Fitting a minibinder to a carboxymuconolactone decarboxylase family protein

How does a binder grip a mostly helical surface where charged side chains lie among aromatic and small nonpolar ones? It has to match shape and charge together, while paying for the water it displaces. Here that surface belongs to a carboxymuconolactone decarboxylase family protein from Pseudomonadota, and a 92-residue minibinder meets it with two helices.

Target sequence: MDYAKISKDTIGHLYAGYRSLHDPPLAAELKALIKLSVSQINGCDYCCNLHRNEALKLEVSKDKIESLPEFTISSLFSDAEKEALKWAESLTNLDGNKKVQRTELSKHFSEREIVDITICISLMHTFNRLAISMRDE

Starting binder: GREAKIAALEAELERLDAQIAVVVSAMGKRDRQLQREFQAIQNSKEIKSEEEKQARMIAATDEFEAAMDAAQGRYIELEKQYNRVEQELINQ

The predicted pose of the binder on its target:
């Protein structure tokens, strides 16, 4: 299904919003890791390949990328990265204590950054779902 | 007159809308094409090395990202033009 043609105005605005997240304040490396993590959880192989390549271009080490599914026990991720990735998992799985997690996020991220992390997670779910459900793969 | 101006503005909105549709559709098609290209690289019997497969996929990703960045720039410019013409029409 050619959803970008069928729903051009909505898809165009989603692409524009996604492009806005390429700007500061969030580090590009963190955004790539979040997008890759969400894509791994959703099982979008294409999305995983794309965001793995994005992370490699940003000079994220292969070891760190390969360790992403086990980020909680890896020494390759900072505490800030671990809190952002936990947030992505909790929003995806609809679990965890969101007030506690937002308090932990606030130790590392501004309010603007927490909103941008949440939007990044949400947009990646949107694009993962479109790719998985509406493409002829 | 006023009627001719309204008709010209409406025609310009239609032209811009059609150009926006082409750009957004092209972005979606290129995204799907990259997906097929990744599959072809991964399934290739001619590329034996995983390092070569990865290098080919990274190169394809580079070309895709450059094309998408250019398309997004064009989309943003067309949307700005559309909004300006739409506001002028409203002001009639």
């Amino acid at each position: 299904m050619d959803y970008a043609k069928i729903s051009k105005d909505t898809i165009g605005h989603l692409y524009a919003g996604y492009r806005s997240l390429h700007d500061p304040p969030l580090a590009a490396e963190l955004k790539a890791l979040i997008k890759l993590s969400v894509s791994q959880i959703n099982g979008c192989d294409y999305c995983c390949n794309l965001h793995r390549n994005e992370a490699l271009k940003l000079e994220v080490s292969k070891d760190k990328i390969e360790s992403l599914p086990e980020f909680t026990i890896s020494s390759l991720f900072s505490d800030a990265e671990k809190e952002a990735l936990k947030w992505a998992e909790s929003l995806t799985n609809l679990d965890g204590n969101k007030k506690v997690q937002r308090t932990e996020l606030s130790k590392h991220f501004s309010e603007r950054e927490i909103v941008d992390i949440t939007i990044c997670i949400s947009l990646m779910h949107t694009f993962n779902r479109l790719a998985i459900s509406m493409r002829d793969e | 007159g006023r009627e001719a101006k309204i008709a010209a503005l409406e025609a310009e909105l239609e032209r811009l809308d059609a150009q926006i549709a082409v750009v957004v559709s092209a972005m979606g098609k290129r995204d799907r094409q990259l997906q097929r290209e990744f599959q072809a690289i991964q399934n290739s019997k001619e590329i034996k090395s995983e390092e070569e497969k990865q290098a080919r996929m990274i190169a394809a990703t580079d070309e895709f990202e450059a094309a998408m960045d250019a398309a997004q720039g064009r989309y943003i410019e067309l949307e700005k033009q559309y909004n300006r013409v739409e506001q002028e029409l409203i002001n009639q």

Every structure and outcome below is a computed prediction, untested by experiment.

Is Q35D a good idea or a bad idea for binding?

Result: Neither, really; predicted binding holds steady. On the binder's first helix, Gln35 hydrogen-bonds to target Arg135 and Glu137. Aspartate trades those bonds for a salt bridge to Arg135 and still rests against target Tyr46, apparently an even exchange. The starting design stays.

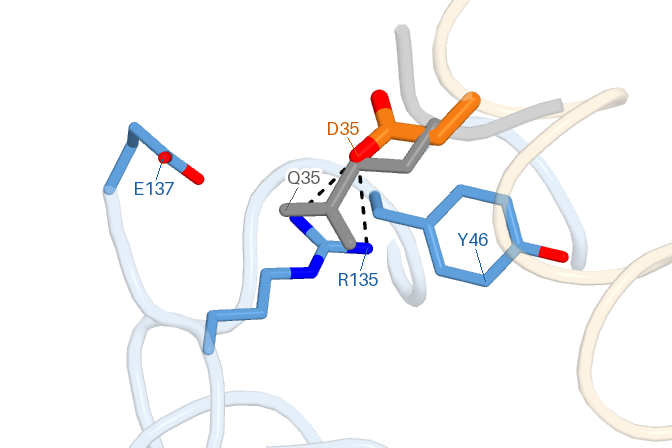
Q35D beside target Tyr46, Arg135 and Glu137, with the old side chain gray, the new one orange and target residues blue. Throughout, dashed lines are the polar contacts of just the one model drawn; some don't hold up in repeat predictions, and the text doesn't count them.

Where does V24Q stand relative to the best design so far?

Result: Far behind in predicted binding. Val24, on the first helix, nestles among target Ala4, Lys8, Ile11 and Gly12. The mutant cannot be placed reliably on the target, so its contacts are unknown, but a longer, polar side chain probably suits this snug, largely nonpolar patch poorly.

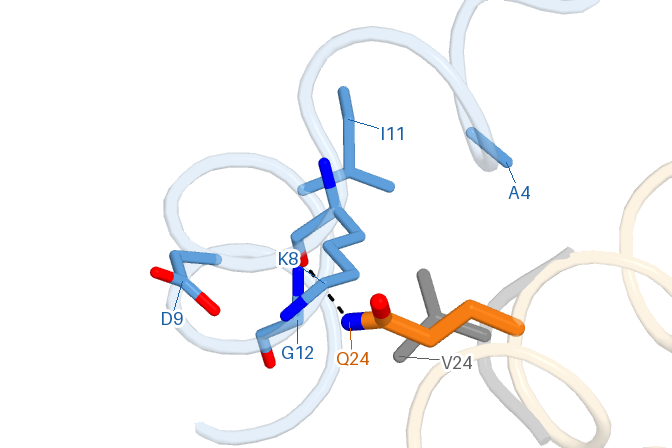
V24Q with target Ala4, Lys8, Asp9, Ile11 and Gly12.

Should D17V be avoided?

Result: Yes, modelled binding drops. First-helix Asp17 forms a salt bridge with target Lys8, whereas valine finds no lasting partner. Hydrogen bonds to target Glu137 and Asn53 also disappear elsewhere. The bridge seems worth more than relief from the like charge of nearby target Asp9.

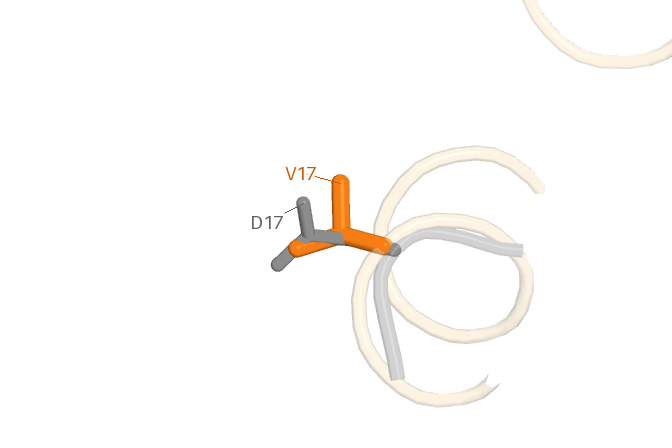
D17V with the old binder laid onto the new pose and no target residue near enough to draw.

Is R32K/I76G an improvement over the best design so far?

Result: No, it is predicted to be on par. On the first helix, lysine keeps Arg32's salt bridge to target Asp2 but loses its contact with target Arg135. On the second, Ile76 only grazes target Arg19, so glycine may have little to lose. Neither substitution is kept.

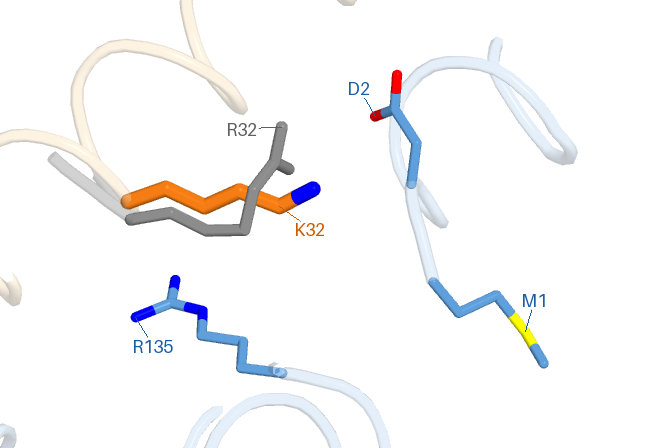
R32K with target Met1, Asp2 and Arg135.

Q35D/Q72I: good idea or bad idea?

Result: Good idea; predicted affinity rises. Binder Asp35 again pairs with target Arg135. On the second helix, Ile72 gives up glutamine's hydrogen bond to the backbone of target Tyr15 but still lies against that residue and target Arg19. Since Q35D alone is neutral, the gain probably comes from Ile72, alone or together with Asp35. A nonpolar side chain plausibly suits the tyrosine ring and arginine's hydrocarbon stem. Both substitutions carry forward.

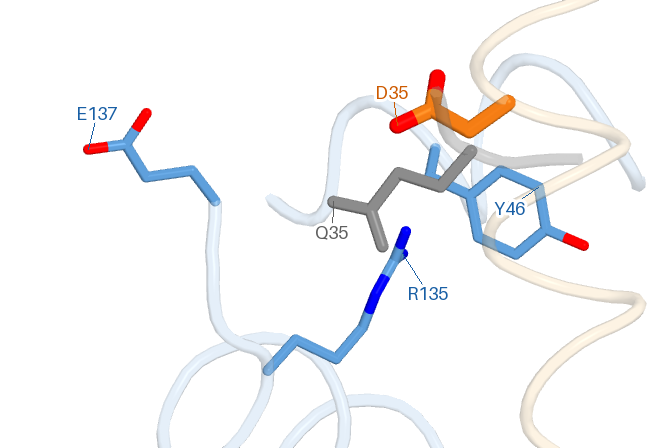
Q35D, from the Q35D/Q72I mutant, with target Tyr46, Arg135 and Glu137.

How does D31E/F38Q compare with the best design so far?

Result: It is computed to bind far more weakly. Both positions lie on the first helix. Phe38 covers target Tyr46, Asn49 and Leu50, while glutamine reaches only Asn49. Glu31 leaves Asp31's partner, Tyr46, for target Tyr15 and Arg135. Uncovering Tyr46 may be the cost, though neither substitution can be blamed alone.

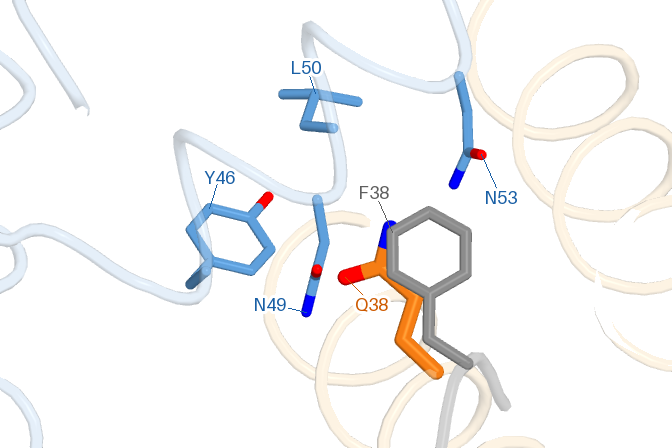
F38Q with target Tyr46, Asn49, Leu50 and Asn53.

Is A21D one to avoid?

Result: Not necessarily; it is predicted to be neutral. First-helix Ala21 touches target Lys8, and aspartate adds a salt bridge to it. That lysine already pairs with binder Asp17 in the starting design, so another acid may add little. Ala21 stays.

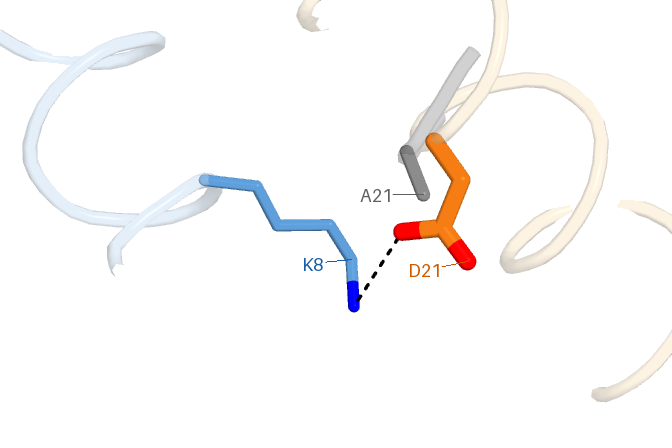
A21D with target Lys8.

Does I72L improve on the best design so far?

Result: No, modelled binding is on par. Leucine keeps isoleucine's contacts with target Tyr15 and Arg19 and adds target Ala16. The patch seems to accept either branched hydrocarbon, and Ile72 remains.

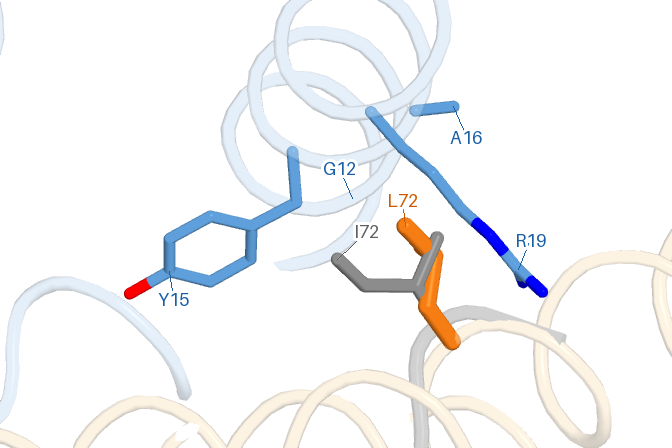
I72L with target Gly12, Tyr15, Ala16 and Arg19.

Is R32E a good or a bad idea for binding?

Result: A good one; computed affinity rises. In this design Arg32 only brushes target Arg135, and glutamate brushes Arg135 and Asp136, so direct contacts do not explain the gain. Replacing a positive charge near Arg135 with a negative one may help, which would fit the neutral outcome of the earlier lysine-containing mutant. Glu32 carries forward.

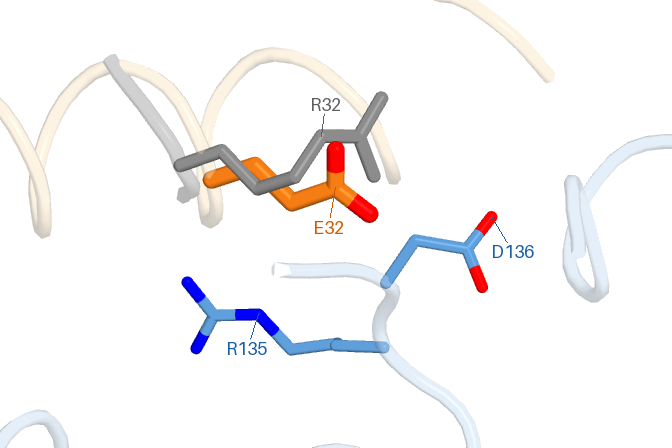
R32E with target Arg135 and Asp136.

Where does T61D stand against the best design so far?

Result: Behind it in predicted binding. Second-helix Thr61 both hydrogen-bonds to target Asn53 and fits against it. Aspartate keeps the bond and gains a salt bridge to target Lys57, but loses the close fit, while binder Asp62 stops leaning on Lys57. Packing may matter more here than an extra charge.

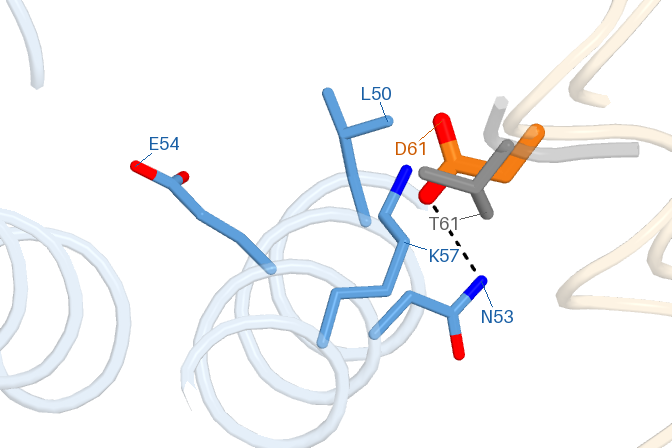
T61D with target Leu50, Asn53, Glu54 and Lys57.

Should F38W/F64W be avoided?

Result: Yes, predicted binding drops sharply. Trp38 touches the same target residues as Phe38, and second-helix Trp64 still meets target Leu50. Elsewhere, binder Asp35 loses its salt bridge to target Arg135, and binder Asp31 its hydrogen bond to target Tyr15. One or both larger rings may push the surfaces out of register.

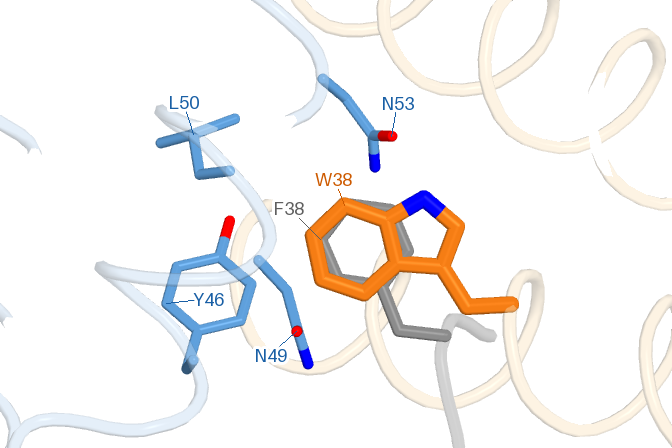
F38W with target Tyr46, Asn49, Leu50 and Asn53.

Is L34I/E65L an improvement?

Result: No, it is a predicted step backward. First-helix Ile34 touches target Tyr46 as leucine does, but binder Phe38 loses its contact with that ring. On the second helix, Leu65 rests on target Glu54, removing a like-charge pairing but also Glu65's salt bridge to target Lys57. Either substitution could be responsible.

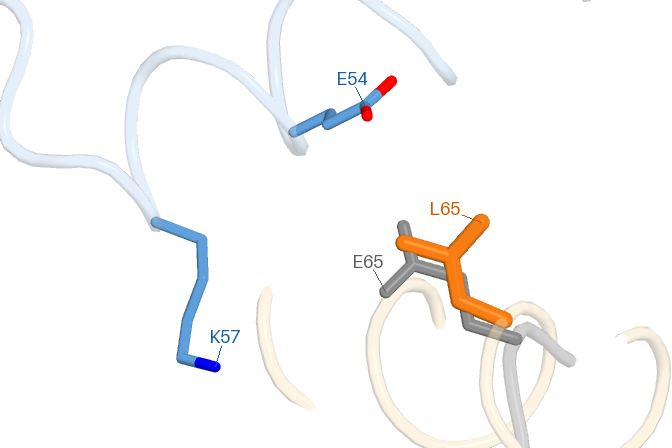
E65L with target Glu54 and Lys57.

E79R: good idea or bad idea?

Result: Good idea; affinity is expected to rise. Second-helix Glu79 hydrogen-bonds to target His13. Arginine instead lies along His13 and forms a salt bridge with target Asp9, while binder Tyr75 gains a hydrogen bond to Asp9's backbone. Giving that acid a positive partner probably accounts for the gain. Arg79 carries forward.

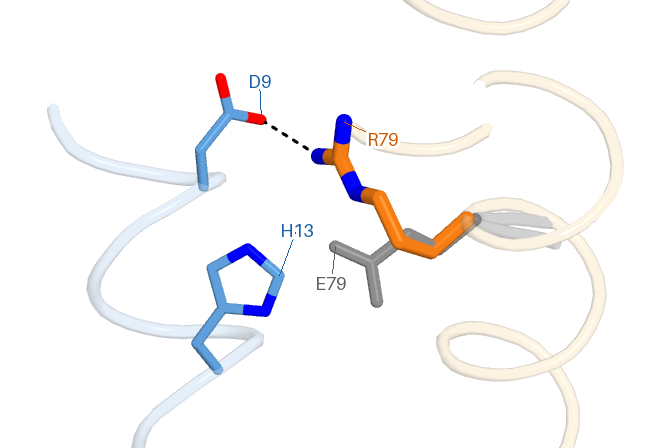
E79R with target Asp9 and His13.

Where does A21L stand relative to the best design so far?

Result: Level with it in modelled binding. Leucine keeps alanine's contact with target Lys8 and extends to target Lys5, but other contacts lapse, including binder Ser25's hydrogen bond to target Asp2. Gains and losses may cancel, and Ala21 stays.

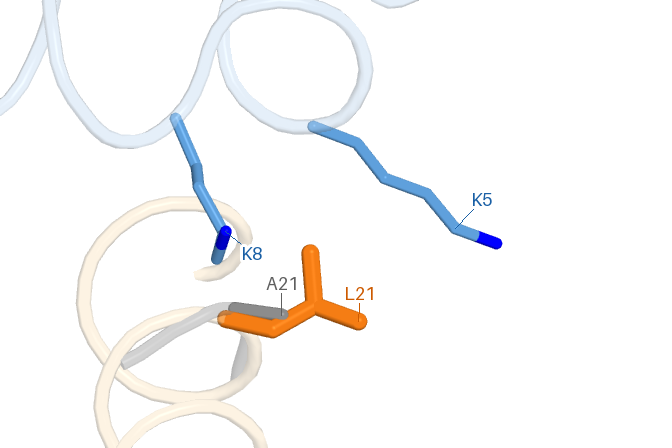
A21L with target Lys5 and Lys8.

Is Y75L one to avoid?

Result: Yes, computed binding falls steeply. Second-helix Tyr75 lies over target Gly12 and His13 and hydrogen-bonds to His13 and the backbone of target Asp9. Leucine retains only the Gly12 contact. This spot appears to need a flat ring's reach, a hydroxyl group, or both.

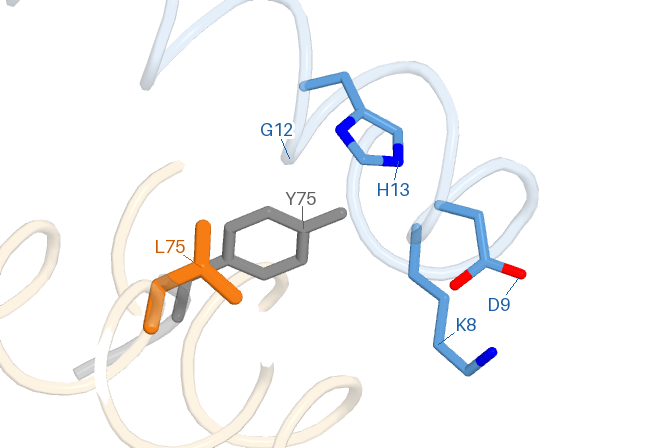
Y75L with target Lys8, Asp9, Gly12 and His13.

Does E32Q/I72Y improve on the best design so far?

Result: No, predicted binding takes a step backward. Gln32 touches target Arg135, as Glu32 now does, but lacks its charge. Tyr72 keeps target Arg19 while losing isoleucine's contacts with target Tyr15 and Ala16. The lost charge, the bulkier ring or both could explain the decline.

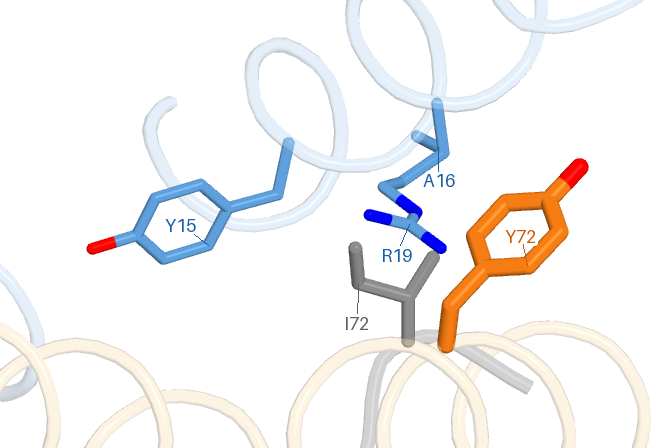
I72Y with target Tyr15, Ala16 and Arg19.

The best design overall carries R32E/Q35D/Q72I/E79R. It is predicted to bind far better than the start, with a confidently modelled interface.

Final binder: GREAKIAALEAELERLDAQIAVVVSAMGKRDEQLDREFQAIQNSKEIKSEEEKQARMIAATDEFEAAMDAAIGRYIELRKQYNRVEQELINQ

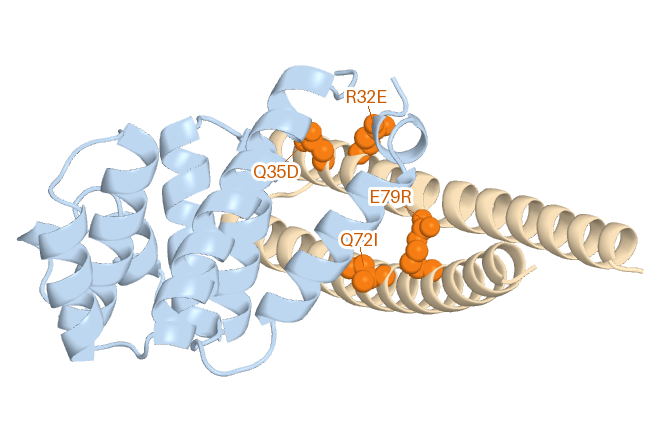
The final complex, with the target pale blue, the binder pale orange and side chains that differ from the start as orange spheres.

The predictions favor a binder built around closely fitted side chains: small, nonpolar Val24 against target Ala4, Lys8 and Ile11; isoleucine or leucine at 72 against target Tyr15 and Arg19; and Tyr75 over target Gly12 and His13. They also favor compact Thr61 at target Asn53 and, on the evidence of paired substitutions only, keeping Leu34, Phe38 and Phe64 around target Tyr46 and Leu50.

Around these, the predictions favor matched charges: binder Asp17 for target Lys8, binder Arg79 for target Asp9, and binder Glu32 near target Arg135. Binder position 21 tolerates variety, and 35 accepts glutamine or aspartate. They disfavor glutamine at 24, valine at 17, aspartate at 61 and leucine at 75, and, less certainly, bulkier aromatic side chains at 38, 64 and 72.